The antibody in this run covered a largely helical surface of the S23 ribosomal protein from Mesotoga, where hydrophobic side chains lay among acidic ones. The binder was an Fv, a pair of heavy-chain and light-chain variable domains, numbered sequentially along each chain.

Target sequence, possibly a single domain of the protein: MGKSFAKDVYELTSFFPSDEKFGLVAQLRRAAVSVVSNIAEGAGKKHKKDFDHFLYLARGSLNETVAQLEISFEFGYMNRDRLDHIEMKAESINKML

Starting design: VH: QVQLVESGGGLVKPGGSLRLSCAASGFTFSTAQMNWVRQAPGKGLEWVGRITNKGQNYTTDHAAPVKGRFAISRDDSENTLYLQMNSLKTEDTAVYYCTTKLIKYDSSGFYIKDVWGQGTMVTVSS VL: DIQMTQSPSSLSASVGDRVTITCRAGQSVRRFLNWYQQKPGKAPKLLIYAGSKLNSGVPSRFSGSGSGTDFTLTISSLQREDFATYYCQQVYNGRSFGGGTKVEIK

Predicted complex (target, then binder):
Amino acid sequence: MGKSFAKDVYELTSFFPSDEKFGLVAQLRRAAVSVVSNIAEGAGKKHKKDFDHFLYLARGSLNETVAQLEISFEFGYMNRDRLDHIEMKAESINKML
Amino acid sequence: QVQLVESGGGLVKPGGSLRLSCAASGFTFSTAQMNWVRQAPGKGLEWVGRITNKGQNYTTDHAAPVKGRFAISRDDSENTLYLQMNSLKTEDTAVYYCTTKLIKYDSSGFYIKDVWGQGTMVTVSS
Amino acid sequence: DIQMTQSPSSLSASVGDRVTITCRAGQSVRRFLNWYQQKPGKAPKLLIYAGSKLNSGVPSRFSGSGSGTDFTLTISSLQREDFATYYCQQVYNGRSFGGGTKVEIK
């Protein structure tokens, strides 16, 4: 689920204006990858406290990514259908955390 | 310095027309989605309409009260936003603002710079 | 246009009070809800975006909550500089504003 989400963010941001390559595109891709990374790091932990810590971090990265996607929609970089699709994935991940 | 400056307001009779301009500076105008917002004296904020950038084909939306009477356009080579107002009514009397949001970037991420002009007054009166 | 109903239309409060302002959308706007502060003679200032995200430079006493149709702006401890009019704005379909809430000194 997290890998599919990050892939969707990469595909979507490939259509953003080139002016955003080092700004919003970079930020979105970094935040989306952090969701996957924190889930994977947590899954490798033996103690529940450590596992919960990385899930908390993953939720933070997910929230950051969603906020940046919503700003991208508000700025006109994507249409509503694409936003709705990727936010459905984000909500599914959020429920699993 | 990021700035938006509206002009072209004035007194006009009902049924008349007026064109407002919004001059932009200090940011990349051509990638920004631009909005018009109005505020009647002593009243609340009312969204008028928006225009997208070239990458989204300059698509426009308008609020219902002005749809068909107002038209939004832009000239990216002149960094200027326009509002053409036709068939003006007394209820169109307001201060008209142009506004946009810009993403600013720093080492900790991004933040939103919310940019408003100072407004231009349009009075529609007999 | 999505109708935005804001309440109360005005309130009186003292410095230090907890203030709560509500905004109801006529249909779901998901989290596409902004909160603005406006002082007399000034352009509006963005406080909250995406329903709950605090914009840079906005004091932490401001918070937003809600999604879908029901949203709340809270000022946890009102300060003298917070006396202003507050507007919600949905940006999901069109960009309509609520009617505003004027916060006055008691």

At the outset, the heavy-chain CDR-H3 loop lay across the target's Leu24, Ile71 and Phe75, while the light chain reached Glu70, Phe73, Arg80 and Asp84. A script chose the replacements, applying each step to the running best. All structures and changes in binding described here were computed, not measured.

## Step 1: Heavy-chain Y105L

Heavy-chain Tyr105, in CDR-H3, hydrogen-bonded to the target's Glu20 and the Leu24 backbone and rested against Gly23, Leu24 and Gln27. With Y105L, the binder was predicted to be about as tight as the running best, which stayed in place. Leucine lost the hydrogen bonds but still covered Gly23 and Gln27, suggesting that packing mattered more here than the hydroxyl.

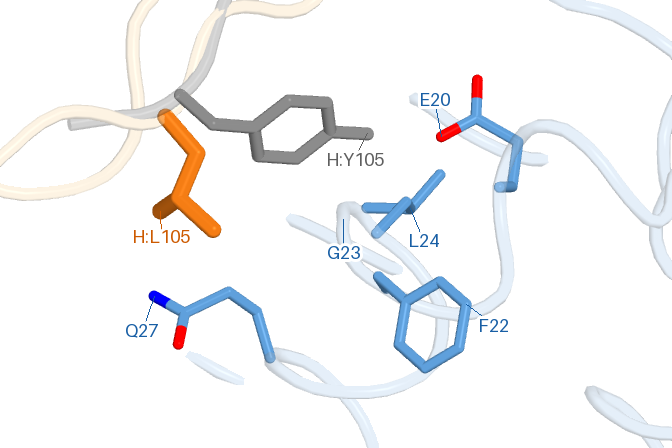
Heavy-chain Y105L near Glu20, Gly23, Leu24 and Gln27, with the old side chain gray, the new one orange and target residues blue. These views use one predicted model apiece and draw its polar contacts as dashes; the text follows the consensus of the predictions, so the two can differ.

## Step 2: Heavy-chain F110R

Heavy-chain Phe110, also in CDR-H3, leaned on the target's Gln68 and Ile71. F110R improved predicted binding and was carried forward. Arginine hydrogen-bonded to Gln27 and Gln68, whose amides probably suited a long hydrogen-bond donor better than a ring. Contacts shifted elsewhere too, and heavy-chain Lys101 lost its salt bridge to Glu74.

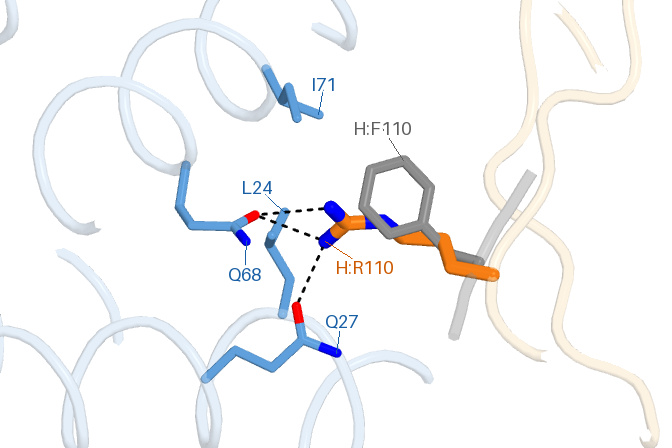
Heavy-chain F110R near Gln27, Gln68 and Ile71, with the old binder laid onto the new pose.

## Step 3: Light-chain A50I

Next came A50I in CDR-L2, where light-chain Ala50 only grazed the target's Glu74. The predicted outcome for binding was an improvement, and the replacement was kept. Isoleucine reached Glu70, Ile71 and Glu74, apparently filling space that a methyl group had left empty. The salt bridge from heavy-chain Lys101 to Glu74 also returned.

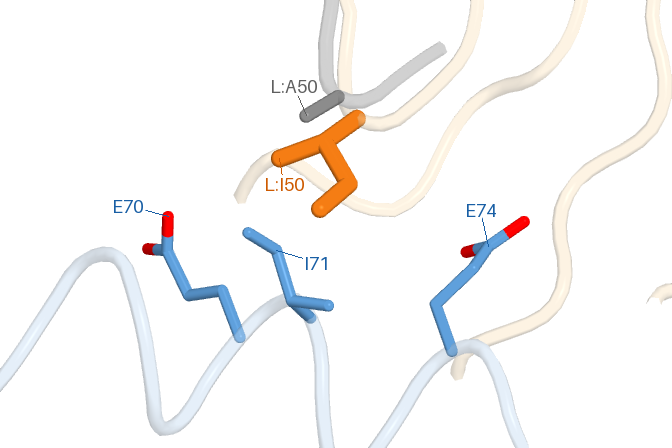
Light-chain A50I beside Glu70, Ile71 and Glu74.

## Step 4: Heavy-chain Q33N

Heavy-chain Gln33, in CDR-H1, sat against the target's Gly76. The Q33N variant was expected to be less able to bind and was dropped. Asparagine gained a hydrogen bond to the Gly76 backbone, but heavy-chain Gln56 lost Met78 and Asn79, and the bridge to Glu74 broke again. The shorter side chain may have won its bond at its neighbors' expense.

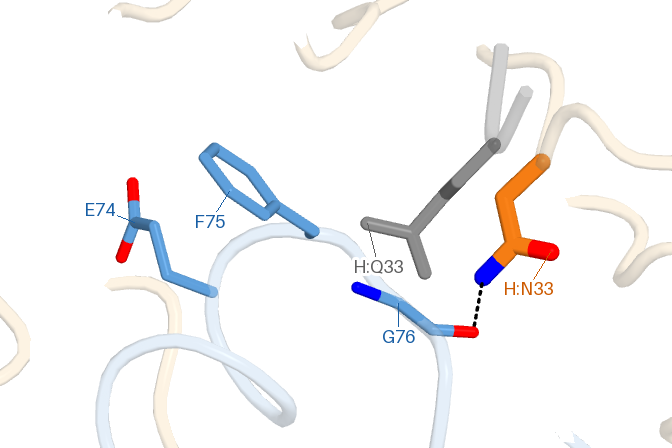
Heavy-chain Q33N near Glu74, Phe75 and Gly76.

## Step 5: Heavy-chain I103L and light-chain N55L

Heavy-chain Ile103, in CDR-H3, touched the target's Leu24, Phe75 and Tyr77; light-chain Asn55, in CDR-L2, had no steady partner. The computed verdict on I103L/N55L was stabilizing for binding, and both were retained. Leu103 added Ile71 to its contacts, Leu55 stayed off the target, and light-chain Tyr49 gained Glu74. This step alone could not apportion the credit.

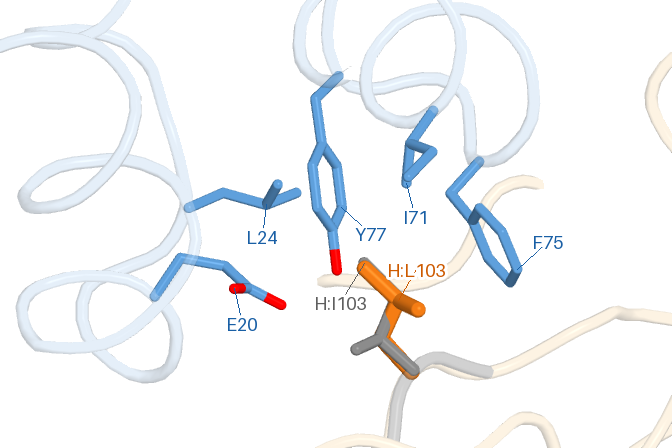
Heavy-chain I103L among Leu24, Ile71, Phe75 and Tyr77.

## Step 6: Heavy-chain R110Y and light-chain F32L

Heavy-chain Arg110 bonded to the target's Gln27 and Gln68, while light-chain Phe32, in CDR-L1, covered Glu70, Phe73 and Leu83. R110Y/F32L gave a binder predicted to be looser than the running best, and it was discarded. Tyrosine traded the glutamine bonds for contact with Ile71, and leucine fell short of Leu83. Either loss could have contributed.

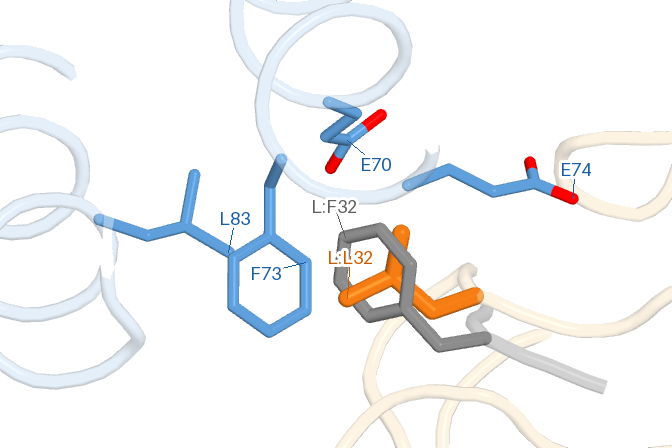
Light-chain F32L near Glu70, Phe73 and Leu83.

## Step 7: Heavy-chain L102Y and light-chain I50A

Heavy-chain Leu102, in CDR-H3, merely brushed the target's Phe75, whereas light-chain Ile50 met Glu70, Ile71 and Glu74. L102Y/I50A impaired predicted binding and was not kept. Tyrosine remained peripheral, and alanine held no steady contact. Given step 3, the lost isoleucine was the likelier cause, although the tyrosine was never tested alone.

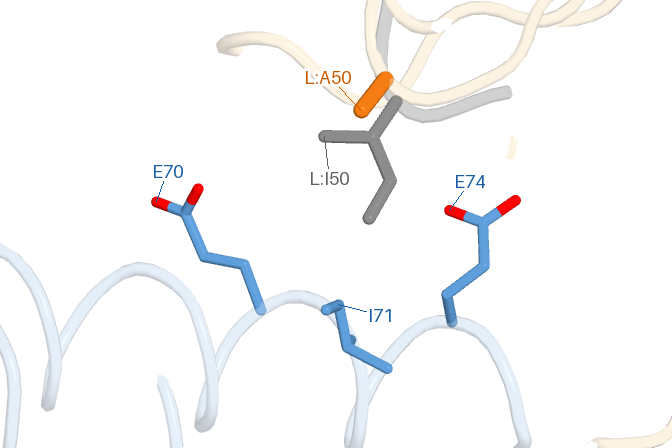
Light-chain I50A beside Glu70, Ile71 and Glu74.

## Step 8: Heavy-chain Y105R

Y105R revisited heavy-chain Tyr105, which now hydrogen-bonded to the target's Glu20 and lay against Glu20 and Gly23. The modelled result was a decline in binding, so tyrosine stayed. Arginine formed a salt bridge with Glu20 but gave up the packing. Since leucine had kept Gly23 and been tolerated, covering this surface seemed more valuable than pairing charges.

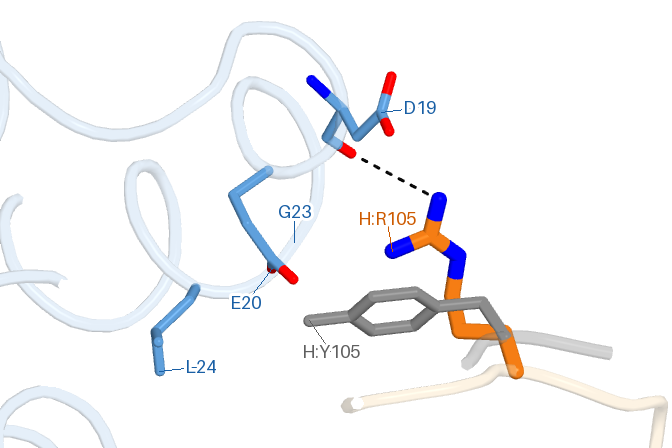
Heavy-chain Y105R near Glu20 and Gly23.

## Step 9: Heavy-chain T31S/I112E and light-chain R30K

Heavy-chain Thr31 (CDR-H1) touched the target's Pro17, heavy-chain Ile112 (CDR-H3) touched Phe75, and light-chain Arg30 (CDR-L1) formed salt bridges with Asp84 and Glu87. The T31S/I112E/R30K variant was expected to be better able to bind and became the running best.

Each new residue kept the old partners, and serine added a hydrogen bond to Asp19. Light-chain Tyr49 also gained Phe75, and light-chain Lys53 gained Ile71. These additions may explain the result, but no replacement could be credited individually.

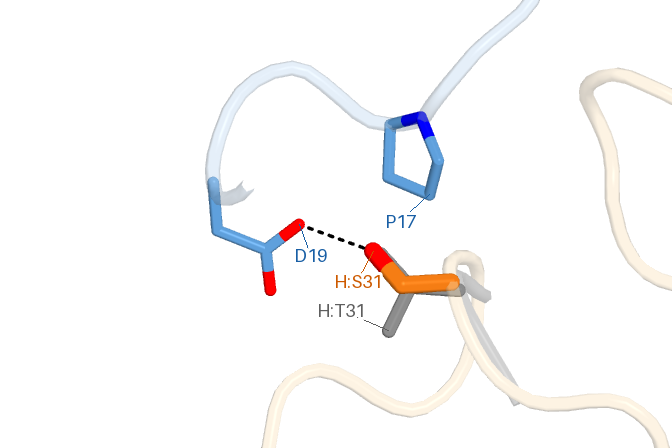
Heavy-chain T31S beside Pro17 and Asp19.

## Step 10: Heavy-chain Q56L and light-chain R31N/N93H

Heavy-chain Gln56 (CDR-H2) lay against the target's Tyr77 and Met78 and bonded to the backbone of Tyr77 and Asn79. Light-chain Arg31 (CDR-L1) paired with Glu70, and light-chain Asn93 (CDR-L3) touched and hydrogen-bonded to Arg80. The computed verdict on Q56L/R31N/N93H was roughly neutral for binding, leaving the running best unchanged.

Leucine kept only the packing, asparagine hardly reached Glu70, and histidine preserved the bond to Arg80. The lost polar contacts may have been worth little over contact with water, or the replacements may have offset one another.

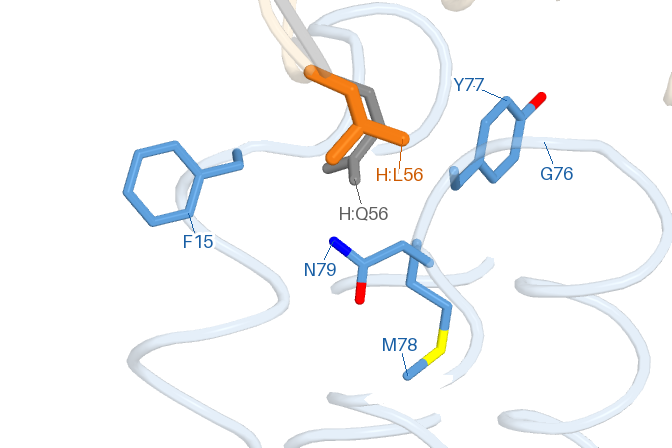
Heavy-chain Q56L near Tyr77, Met78 and Asn79.

## Step 11: Light-chain F32L/Y49W/I50M

In the light chain, Phe32 covered the target's Glu70, Phe73 and Leu83, framework residue Tyr49 met Glu74 and Phe75, and Ile50 met Glu70, Ile71 and Glu74. F32L/Y49W/I50M produced a looser predicted binder than the running best and was set aside. Tryptophan added Ile71, but leucine kept only Phe73 and methionine only Glu70. All were hydrophobic, so shape probably mattered as well as chemistry.

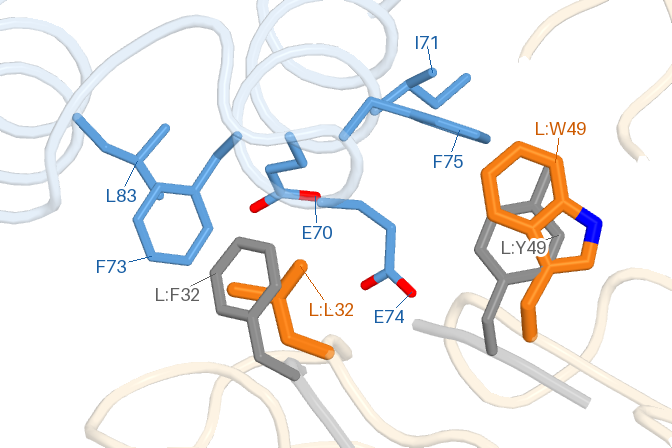
Light-chain F32L and Y49W near Glu70, Ile71, Phe73, Glu74, Phe75 and Leu83.

## Step 12: Light-chain V91I

Light-chain Val91, in CDR-L3, lay at the fringe of the target's Phe73 and Glu74. V91I did not appreciably move predicted binding and was not adopted. The extra carbon brought isoleucine against Glu74, but other side chains already surrounded that glutamate, perhaps leaving little to gain.

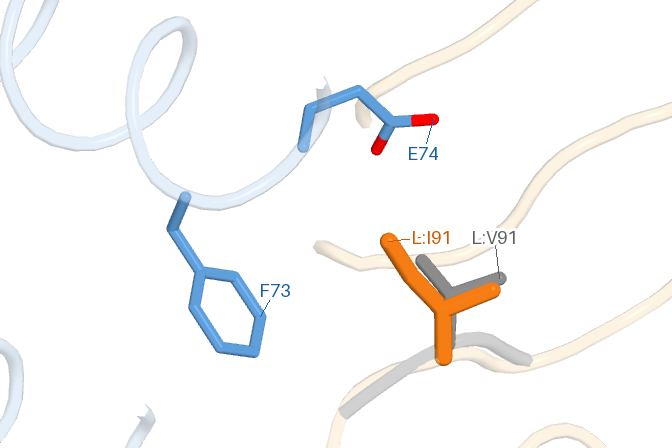
Light-chain V91I beside Phe73 and Glu74.

## Step 13: Heavy-chain L102E and light-chain K30Y/Y49R

L102E/K30Y/Y49R changed heavy-chain Leu102, at the edge of the target's Phe75; light-chain Lys30, paired with Asp84 and Glu87; and light-chain Tyr49, against Glu74 and Phe75. The predicted outcome for binding was a large decline, and the variant was dropped.

Glu102 stayed peripheral, and Tyr30 held no steady contact. Arg49 formed a salt bridge with Glu74 but left Phe75, while light-chain Asn34 lost its bond to Glu74 and light-chain Ile50 lost Glu70 and Ile71. The new charge pair apparently could not repay these losses.

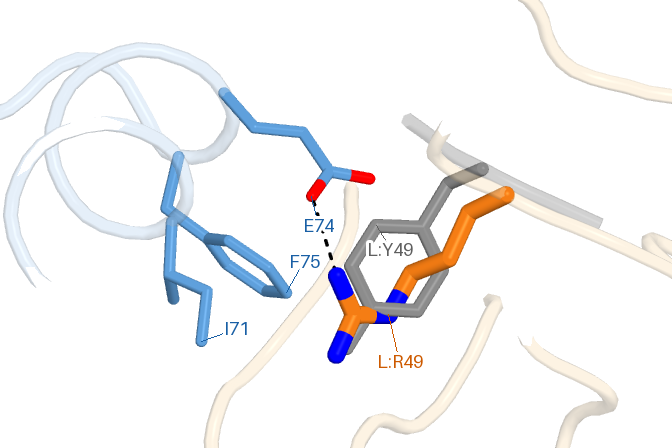
Light-chain Y49R near Ile71, Glu74 and Phe75.

## Step 14: Heavy-chain L103I

Heavy-chain Leu103 now rested on the target's Leu24, Ile71 and Phe75. The L103I reversion was expected to leave the antibody about as able to bind, and leucine remained. Isoleucine exchanged Ile71 for Tyr77, so either isomer seemed to fit. This hinted that light-chain N55L had contributed in step 5, though its contacts offered no explanation.

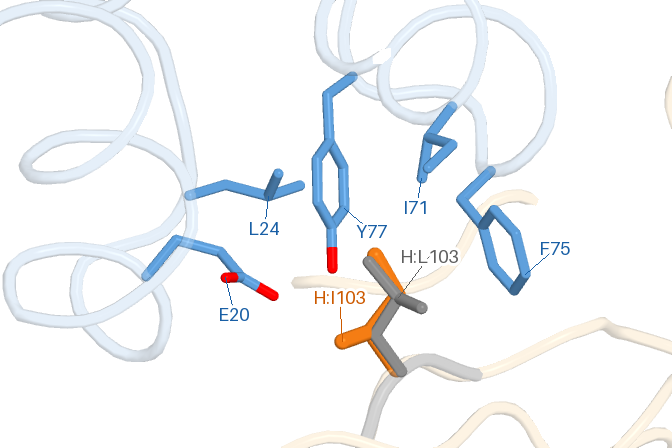
Heavy-chain L103I among Leu24, Ile71, Phe75 and Tyr77.

## Step 15: Heavy-chain G55D/L103Y and light-chain Y92R

Heavy-chain Gly55 (CDR-H2) skimmed the target's Phe15, and heavy-chain Leu103 met Leu24, Ile71 and Phe75. Light-chain Tyr92 (CDR-L3) touched and hydrogen-bonded to Arg80 and Asp84. The computed verdict on G55D/L103Y/Y92R was strongly destabilizing for binding, and none was kept.

Aspartate pressed against Phe15, tyrosine kept the leucine's partners, and arginine paired with Asp84 but lost the backbone bond to Arg80. Heavy-chain hydrogen bonds to Asp19, Glu20 and Asn79 also disappeared. Crowding at position 103 or poorly placed charges could have been responsible.

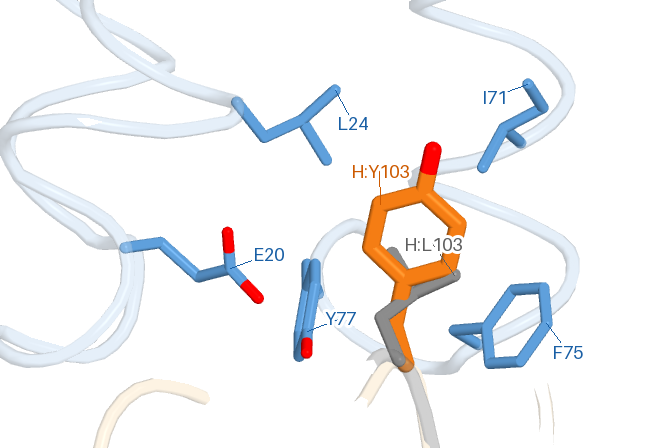
Heavy-chain L103Y among Leu24, Ile71, Phe75 and Tyr77.

## Step 16: Heavy-chain Y105L/E112A and light-chain F32K

Heavy-chain Tyr105 met the target's Glu20 and Gly23, heavy-chain Glu112 met Phe75, and light-chain Phe32 met Glu70, Phe73 and Leu83. With Y105L/E112A/F32K, the binder was predicted to be far looser than the running best and was discarded. No reliable bound arrangement emerged, so new contacts could not be read. Y105L had been tolerated earlier, which cast suspicion on the others, especially a lysine at a largely hydrophobic site.

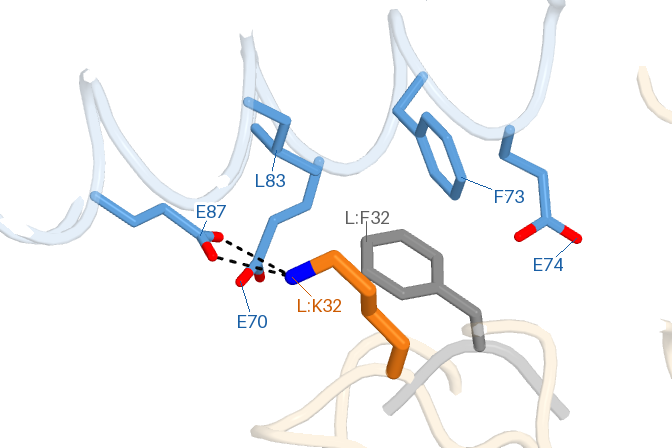
Light-chain F32K with Glu70, Phe73 and Leu83.

## Step 17: Light-chain N34Y

Light-chain Asn34, in CDR-L1, hydrogen-bonded to the target's Glu74. N34Y weakened predicted binding, so asparagine stayed. Tyrosine made only glancing contact with Glu74, heavy-chain Lys101 lost its salt bridge to that residue, and light-chain Ile50 lost Glu70. The ring was probably too bulky for this polar cluster.

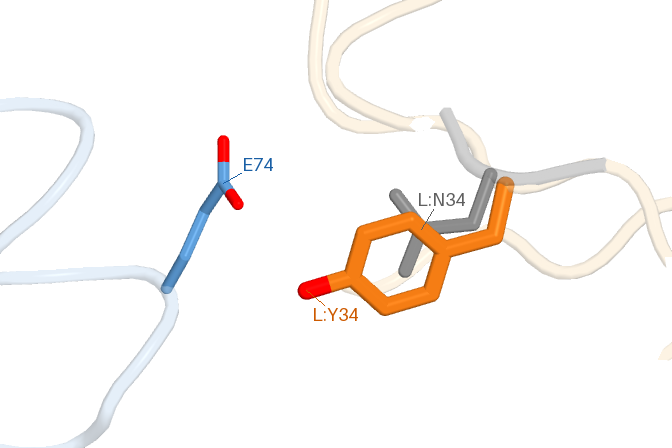
Light-chain N34Y beside Glu74.

## Step 18: Heavy-chain T28Y and light-chain F32A

T28Y/F32A changed heavy-chain Thr28 (CDR-H1), which scarcely reached the target's Asp19, and light-chain Phe32, which covered Glu70, Phe73 and Leu83. The modelled outcome for binding was a decline, and the pair was dropped. Tyrosine settled against Asp19, but alanine only brushed Phe73, and light-chain Asn93 lost Arg80. Removing the phenylalanine ring plausibly cost more than the new contact supplied.

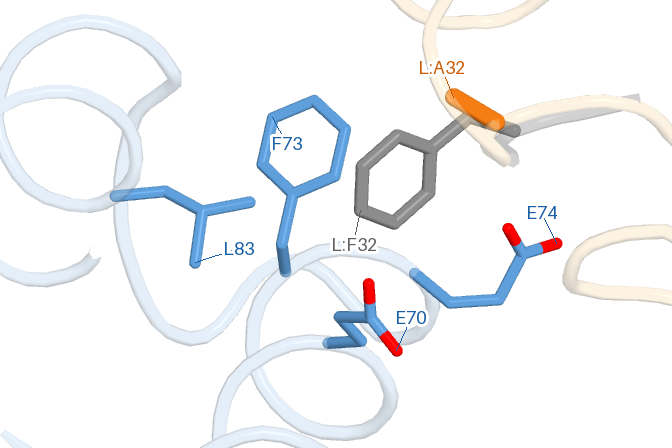
Light-chain F32A near Glu70, Phe73 and Leu83.

## The resulting design

The overall best came from step 9 and carried heavy-chain T31S/I103L/F110R/I112E and light-chain R30K/A50I/N55L. It was predicted to bind far better than the starting design, with a confidently modelled interface.

Final design: VH: QVQLVESGGGLVKPGGSLRLSCAASGFTFSSAQMNWVRQAPGKGLEWVGRITNKGQNYTTDHAAPVKGRFAISRDDSENTLYLQMNSLKTEDTAVYYCTTKLLKYDSSGRYEKDVWGQGTMVTVSS VL: DIQMTQSPSSLSASVGDRVTITCRAGQSVKRFLNWYQQKPGKAPKLLIYIGSKLLSGVPSRFSGSGSGTDFTLTISSLQREDFATYYCQQVYNGRSFGGGTKVEIK

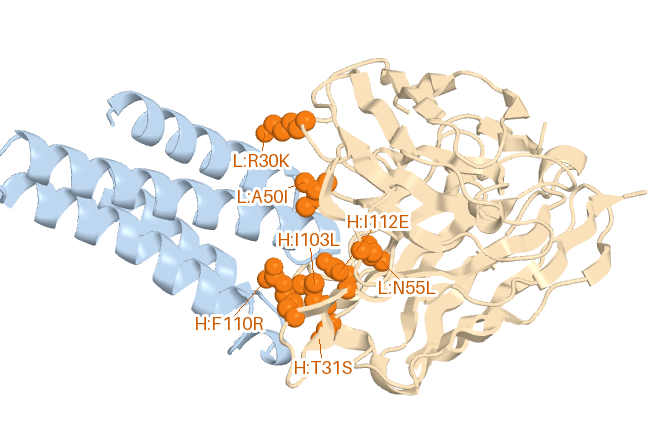
The whole final complex, with the target pale blue, the binder pale orange and side chains that differ from the start as orange spheres.

## What this target wants

The predictions favored close hydrophobic packing around the target's Ile71 and Phe75, with isoleucine at light-chain 50 and leucine or isoleucine at heavy-chain 103. They also favored keeping light-chain Phe32 and Tyr49: every variant that replaced either fared worse, though always with other replacements present. Heavy-chain 105 seemed to need a side chain that covered Gly23.

Among polar contacts, the predictions favored arginine at heavy-chain 110 for Gln27 and Gln68, and heavy-chain Lys101 with a compact light-chain Asn34 for Glu74. The best design also kept a positive charge at light-chain 30 facing Asp84 and Glu87, and light-chain Tyr92 against Arg80 and Asp84.

The predictions disfavored shortening heavy-chain Gln33, adding a ring at light-chain 34, and trading packing for charge. Although this surface was acidic, the variants that swapped a tyrosine for arginine all gained a salt bridge and were all predicted to bind less well.